Interviewer: The target is the propeptide PepSY and peptidase M4 protein from Methylophaga lonarensis, possibly just one domain.

Target sequence: MAMPGTLALADIDHRAARELRLSGKILPLERIIEVVREVKTGIIIETELEFEKGRYIYEVEILDDDGLVWEIELDAATAEILKIELDD

Starting minibinder: MLVVKIKVRRGEGGFLYKFEWYYVDEDPEYETELIPDTPEGLRKVAELLPERYRESFLRELEEVRRAVRKYPEAFLEKGIQIVLPLPPDER

Folding the sequences together gives this model.
């Protein structure tokens, strides 16, 4: 049951992400991936687009060469990196 | 851009992969049966992709194969999926 005026973290599927990109609300995924790859090398193991506190956030998880998992959050409209932290 | 998602399973003689993919600006999603981690099997999957993605798919997949061999428990026991975003061939 949805609560008025509050949305928790919610996954947005790729079709919804396309609609947001075409309407100009988020950057193309290609741009997001370019930025991610500039700051972290490894194997991408998760990408999620979420709506949180009035903004769209890409969350990208990467497995590095040492076996550690990192979470990178980006503002989906600007590609600004909001957080880089070790997952777990 | 093509996004390929890979789930890893253990088979009789090595790893098996389940591939799912979609093209970023298109509606349909695609998937395969379980594919053996062999050159023949992986090239068959590449043939399902438009030509502009085949070389990058096979190149990026080699990095995936190395990661799976190095950290198999992450993919087999914890169920971590691999997400392989592939731009079209460079121009």
């Amino acid at each position: 049951m949805a609560m008025p005026g509050t949305l928790a973290l919610a996954d947005i599927d790729h079709r919804a992400a396309r609609e947001l990109r075409l309407s100009g609300k988020i950057l193309p995924l290609e741009r997001i991936i370019e930025v991610v790859r500039e700051v972290k090398t490894g194997i991408i193991i998760e990408t999620e687009l979420e709506f949180e506190k009035g903004r769209y956030i890409y969350e990208v998880e990467i497995l590095d060469d040492d076996g550690l998992v990192w979470e990178i959050e980006l503002d989906a409209a600007t590609a600004e990196i909001l957080k880089i932290e070790l997952d777990d | 851009m093509l996004v390929v998602k890979i789930k890893v399973r253990r088979g009789e003689g090595g790893f098996l992969y389940k591939f799912e993919w979609y093209y970023v600006d298109e509606d349909p999603e695609y998937e395969t049966e379980l594919i053996p981690d062999t050159p023949e099997g992986l090239r068959k999957v590449a043939e399902l992709l438009p030509e502009r993605y085949r070389e990058s798919f096979l190149r990026e997949l080699e990095e995936v194969r190395r990661a799976v061999r190095k950290y198999p428990e992450a993919f087999l026991e914890k169920g971590i999926q691999i997400v392989l975003p592939l731009p079209p061939d460079e121009r």

How does the binder sit?

Designer: All structures and binding outcomes here are computed, not measured. The binder's D25, D27 and E29 form a loop that salt-bridges to target R21, R18 and R15 respectively. Binder Y22 rests against target H14, and M1 against target L29 and E30.

Binder V83 pairs backbones with target I44, while I80, I82, F75 and P85 cover target I45, I43, L63 and I33. Binder K70 and Y71 hydrogen-bond to the backbone of the target's D65–G67 turn. This is our initial working design.

Interviewer: Would you expect D25E+E29P to help it engage the target?

Designer: No, it should hinder engagement. The longer E25 only grazes target R18 and R21, proline loses the contacts with target H14 and R15, and binder D27's salt bridge also goes. The loop seems to need both charge and geometry.

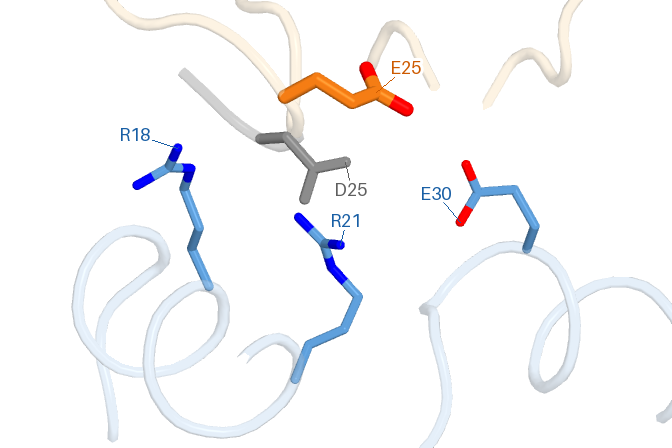
D25E near target R18, R21 and E30, with the old side chain gray, the new one orange and target residues blue. Here and below, any dashes link polar atoms that lie close in one sampled model; some don't hold up in repeat predictions, and the text doesn't count them.

Interviewer: What is the expected outcome of A67G+Y71F?

Designer: Probably diminished binding. F71 still lies against the target's turn and reaches L63, but has no hydroxyl for hydrogen bonding. Glycine may also loosen the binder's second helix, so the blame is unclear.

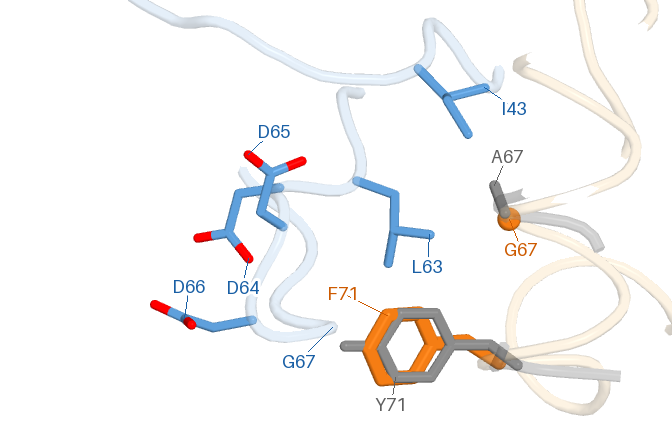
Y71F and A67G with target I43 and L63 through G67.

Interviewer: Would E63M+I80L destabilise the complex?

Designer: Yes, that is the prediction. Binder M63 gains contact with target I43 and L80 keeps I45, but V83's backbone pairing with target I44 disappears. The new packing may not repay that loss.

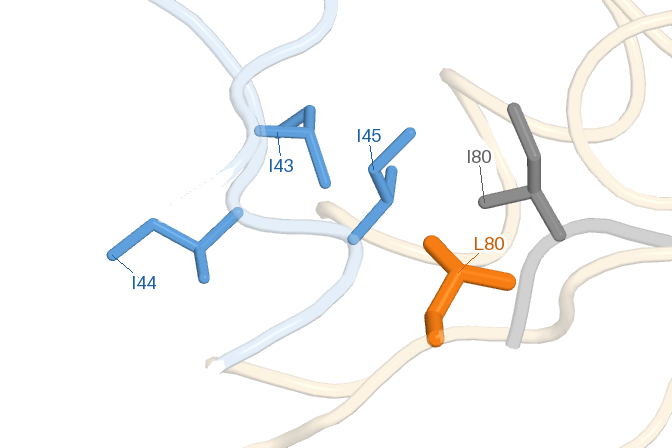
I80L near target I43, I44 and I45, with the old binder overlaid on the new pose.

Interviewer: Does binding rise after Y71N+P85F?

Designer: No, predicted binding stays about flat. The pose shifts, and the small N71 nearly leaves the target's turn, while F85 spreads across target L29, I33, I44 and T47. Gain and loss may cancel. The working design stays as it is.

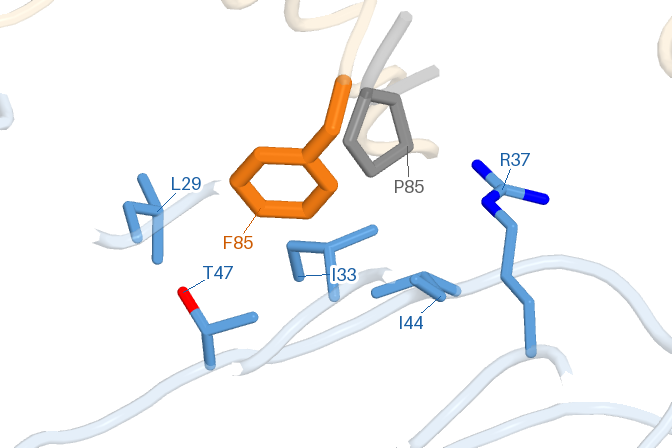
P85F with target L29, I33, R37, I44 and T47.

Interviewer: How does the Y22S+E63D mutant compare with the working design in affinity?

Designer: It is predicted to fall short. Serine, in the binder's second strand, cannot replace the ring against target H14, and D63 remains marginal. The pose moves, costing binder D27 its salt bridge to target R18.

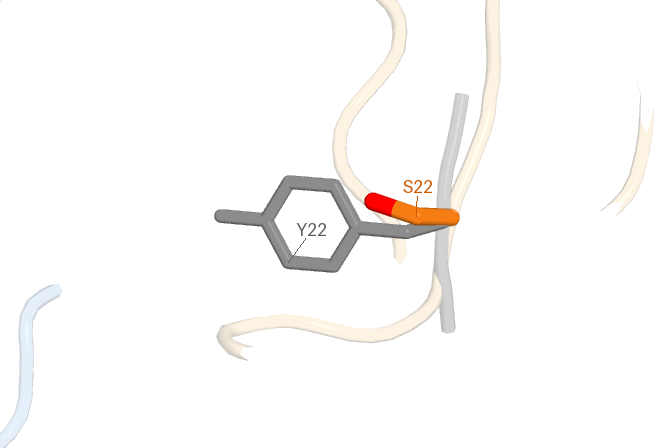
Y22S, with the old binder overlaid on the new pose and no target residue close enough to draw.

Interviewer: Would Y22K+D27Y help engagement?

Designer: No, it should hinder it. Lysine loses target H14, tyrosine cannot salt-bridge to R18, and the binder shifts. Removing an acid and adding a base plausibly suits this arginine-rich helix poorly.

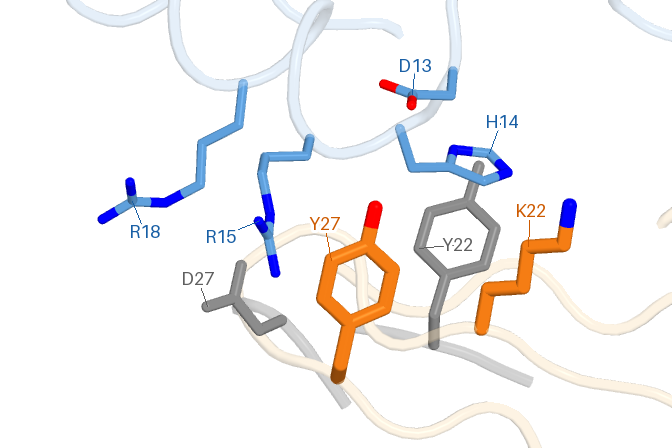
D27Y and Y22K with target D13, H14, R15 and R18.

Interviewer: What do you expect from Y22W+I82Q?

Designer: Probably weaker binding. Tryptophan keeps the contact with target H14, but polar Q82 leaves the hydrophobic target I43, and neighbouring V83 loses its backbone pairing. That points toward position 82 without isolating it.

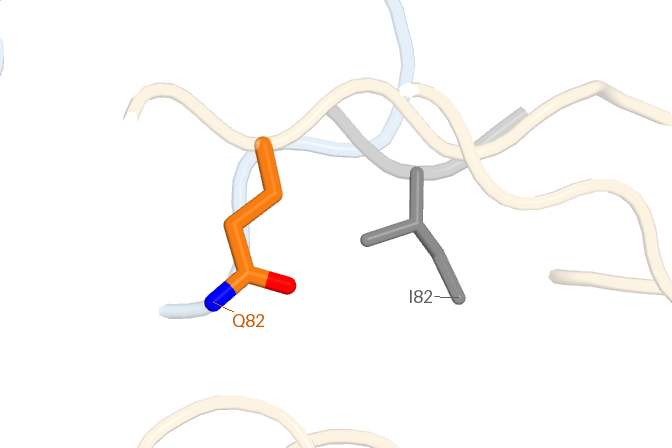
I82Q, with the old binder overlaid on the new pose and no target residue near enough to show.

Interviewer: Would M1Y+E26Y destabilise the complex?

Designer: Yes, it is likely destabilised. Y1 keeps methionine's packing and adds a hydrogen bond to target L29's backbone, while position 26 stays peripheral. However, the pose shifts, and binder K70 and Y71 lose hydrogen bonds to the target's turn, perhaps outweighing the gain.

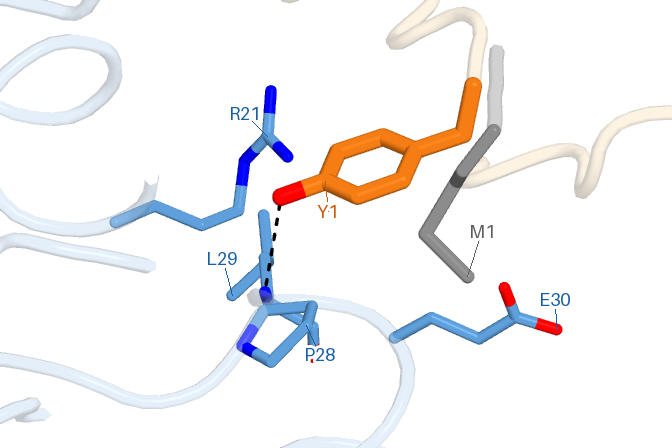
M1Y with target R21, P28, L29 and E30.

Interviewer: Does binding rise with D27E+E29H?

Designer: No, it is predicted to fall. E27 keeps its charge yet loses the salt bridge to target R18, and H29 holds neither target H14 nor R15. Side-chain length may matter alongside charge.

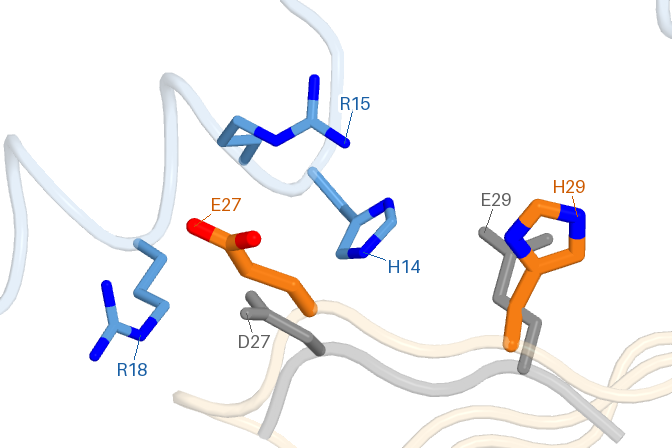
D27E and E29H with target H14, R15 and R18.

Interviewer: How does M1N+E63F compare?

Designer: Its predicted affinity falls far short. Methionine's packing on target L29 and E30 might be missed, but the mutant has no reliably modelled placement, so contacts cannot explain the drop.

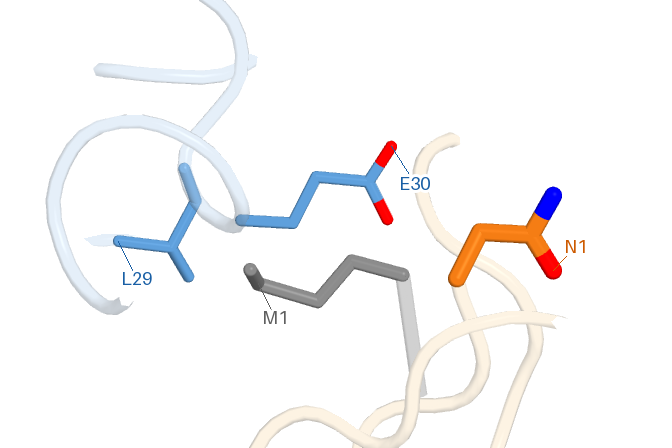
M1N with target L29 and E30.

Interviewer: Should D25F+D27A help the binder engage?

Designer: No, it should hinder engagement severely. The pose is again too uncertain to read, though removing the acids that paired with target R21 and R18 is a plausible cause.

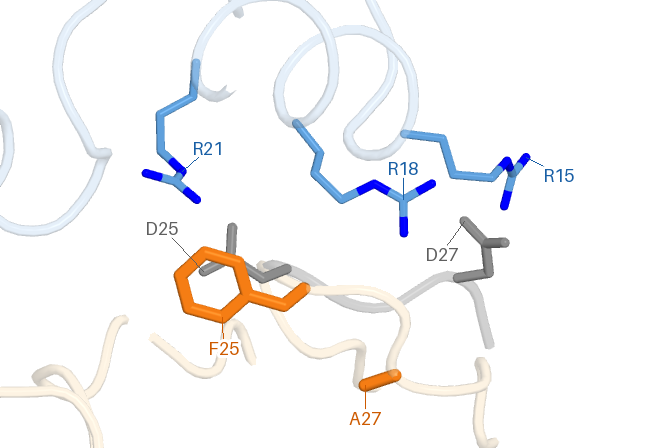
D25F and D27A near target R15, R18 and R21, with the mutant overlaid on the earlier pose.

Interviewer: What is the expected outcome of I80Y+Q81E?

Designer: Probably improved binding. In the loop before the binder's third strand, Y80 keeps target I45 and extends to V69, while E81 only brushes target I44 through E46. The ring's wider hydrophobic coverage may explain it, though the edits come together. This becomes the working design.

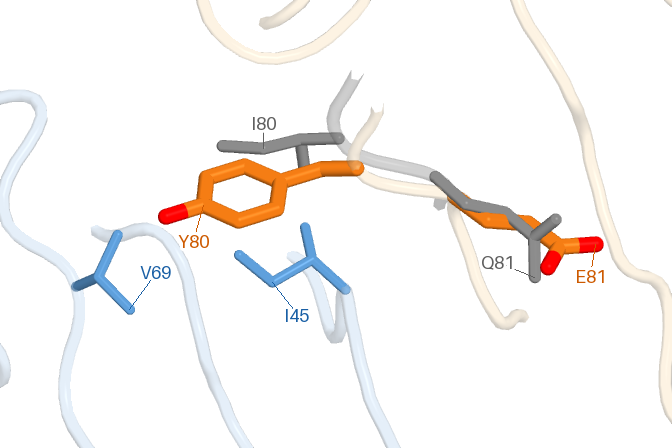
I80Y with target I45 and V69.

Interviewer: Would F75E+I82V destabilise that complex?

Designer: Yes, greatly, in the prediction. Glutamate in the binder's third helix gives up packing on target L63 and puts charge beside a greasy patch. The shorter V82 loses target I43, the pose shifts, and binder Y80 slips off V69.

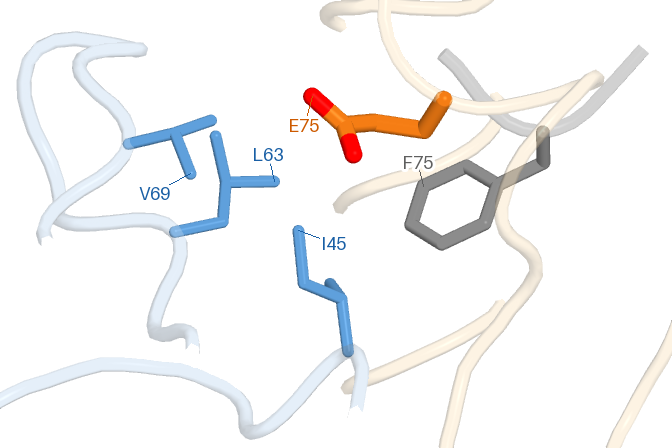
F75E with target I45, L63 and V69.

Interviewer: Does binding rise after V64A+Y71F?

Designer: Yes, it is predicted to rise, and both edits carry forward. In a shifted pose, binder A64 settles against target I43, and F71 trades hydrogen bonds for contact with target L63. Y71F fared worse alongside A67G, so context apparently matters. Perhaps the smaller alanine lets the second helix sit closer.

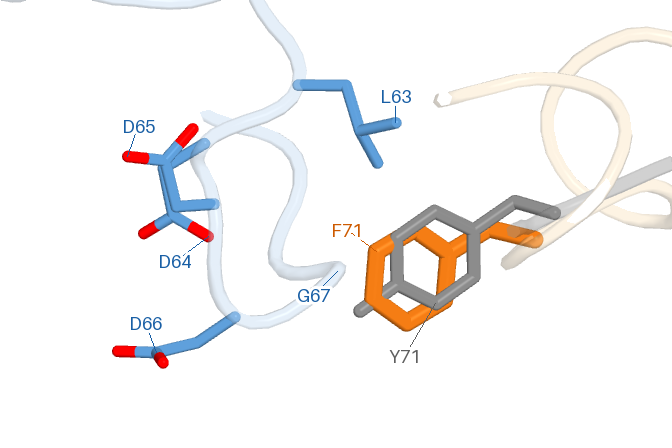
Y71F with target L63, D64, D65, D66 and G67.

Interviewer: How does A74V+P85A compare with the updated working design?

Designer: It is predicted to outperform it, and replaces it. Valine in the third helix reaches target L63, which alanine only skimmed. A85 meets target I33, which proline had drifted from. Binder Y80 also regains target I45 and hydrogen-bonds to E61, although A64 and F75 leave target I43. Either edit could be responsible.

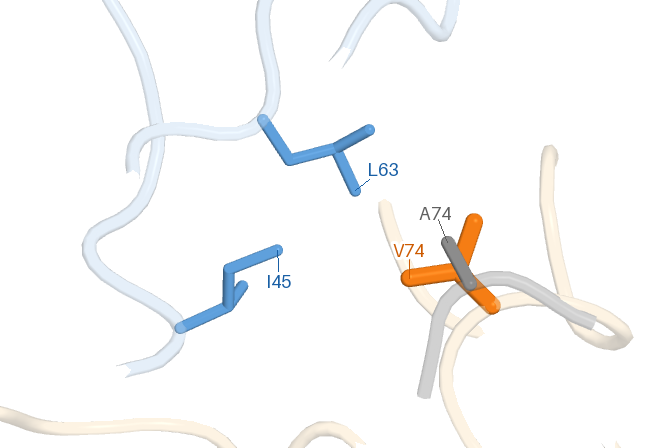
A74V with target I45 and L63.

Interviewer: Would D25Y+E26Q help engagement?

Designer: No, it should hinder it. Y25 lies against target A17, R18 and R21 but forfeits the salt bridge. Q26 loses a backbone hydrogen bond to target H14, and binder D27 loses its pairing with R18. Packing seems a poor substitute for charge here.

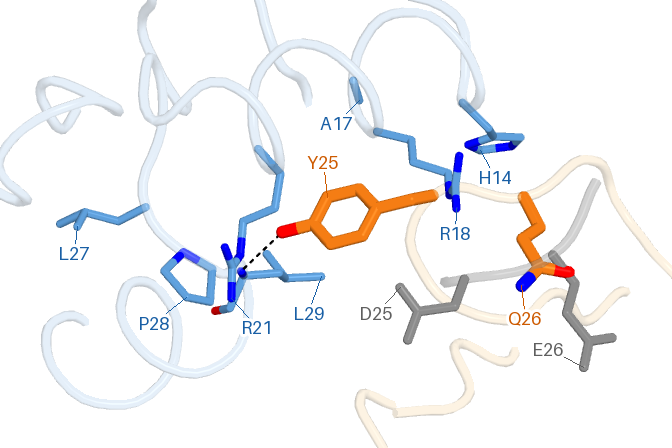
D25Y and E26Q near target H14, A17, R18, R21 and L29, with the old binder overlaid on the new pose.

Interviewer: What do you expect from V24D+D25E?

Designer: Probably diminished binding. D24 gains a backbone hydrogen bond with target R21 but sits near target E30, where like charges may repel. E25 again fails to salt-bridge to R21.

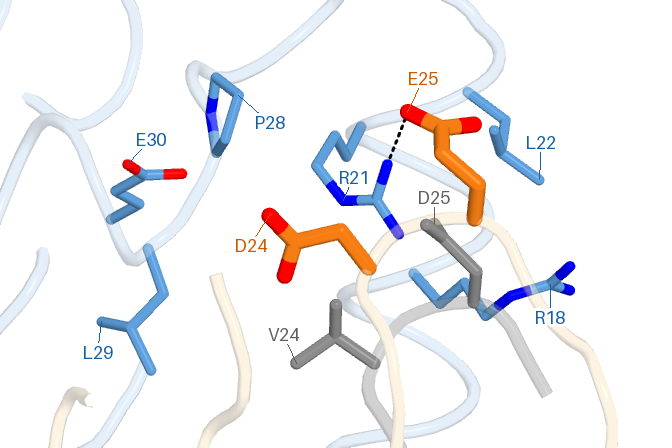
V24D and D25E with target R18, R21, L29 and E30.

Interviewer: Would V24I+E26L destabilise the complex?

Designer: Yes, it is likely much less stable. I24 only grazes target E30, L26 loses the hydrogen bond to target H14, and binder V83 comes off target I45. Losing an acid near the arginines may contribute, but these contacts hardly explain so large a drop.

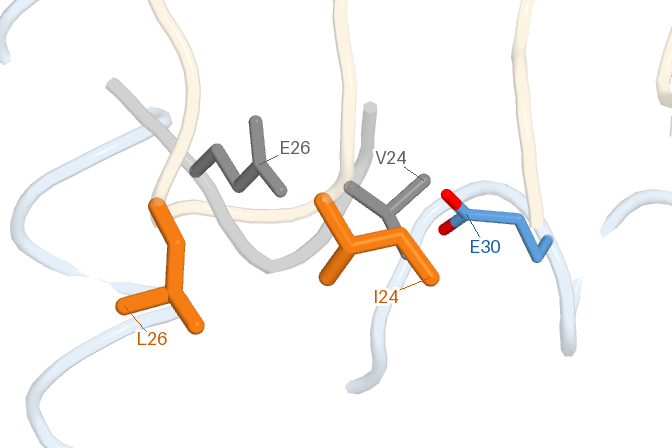
V24I and E26L near target E30, with the old binder overlaid on the new pose.

Interviewer: Which design comes out best overall?

Designer: The one carrying V64A+Y71F+A74V+I80Y+Q81E+P85A. Its predicted binding is far better than the starting design's, and its interface is modelled with confidence.

Final sequence: MLVVKIKVRRGEGGFLYKFEWYYVDEDPEYETELIPDTPEGLRKVAELLPERYRESFLRELEEARRAVRKFPEVFLEKGYEIVLALPPDER

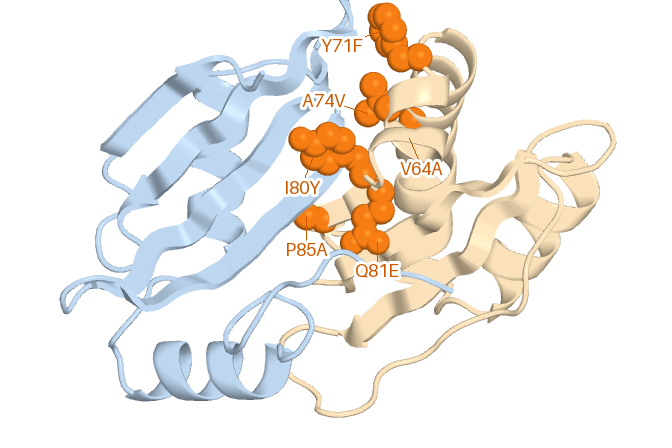
The final complex, with the target pale blue, the binder pale orange and side chains that differ from the start as orange spheres.

Interviewer: What does this target want from a binder?

Designer: The predictions favor an acidic loop against target H14, R15, R18 and R21, with aspartate at binder positions 25 and 27 and glutamate at 26 and 29. Nearby, they favor keeping Y22 against target H14 and M1 against target L29 and E30.

Across target I45, L63 and V69, they favor hydrophobic coverage from binder F71, V74, F75 and Y80, with alanine at 64 and 85. Binder E81 and V83 pair backbones with target I45 and I44, and K70 holds the target's turn. Edits come in pairs, so these preferences describe combinations.

The predictions argue against lengthening or removing the loop's aspartates, placing an acid beside target E30, putting polar side chains at binder 75 or 82, and accepting new contacts at the cost of the strand pairing.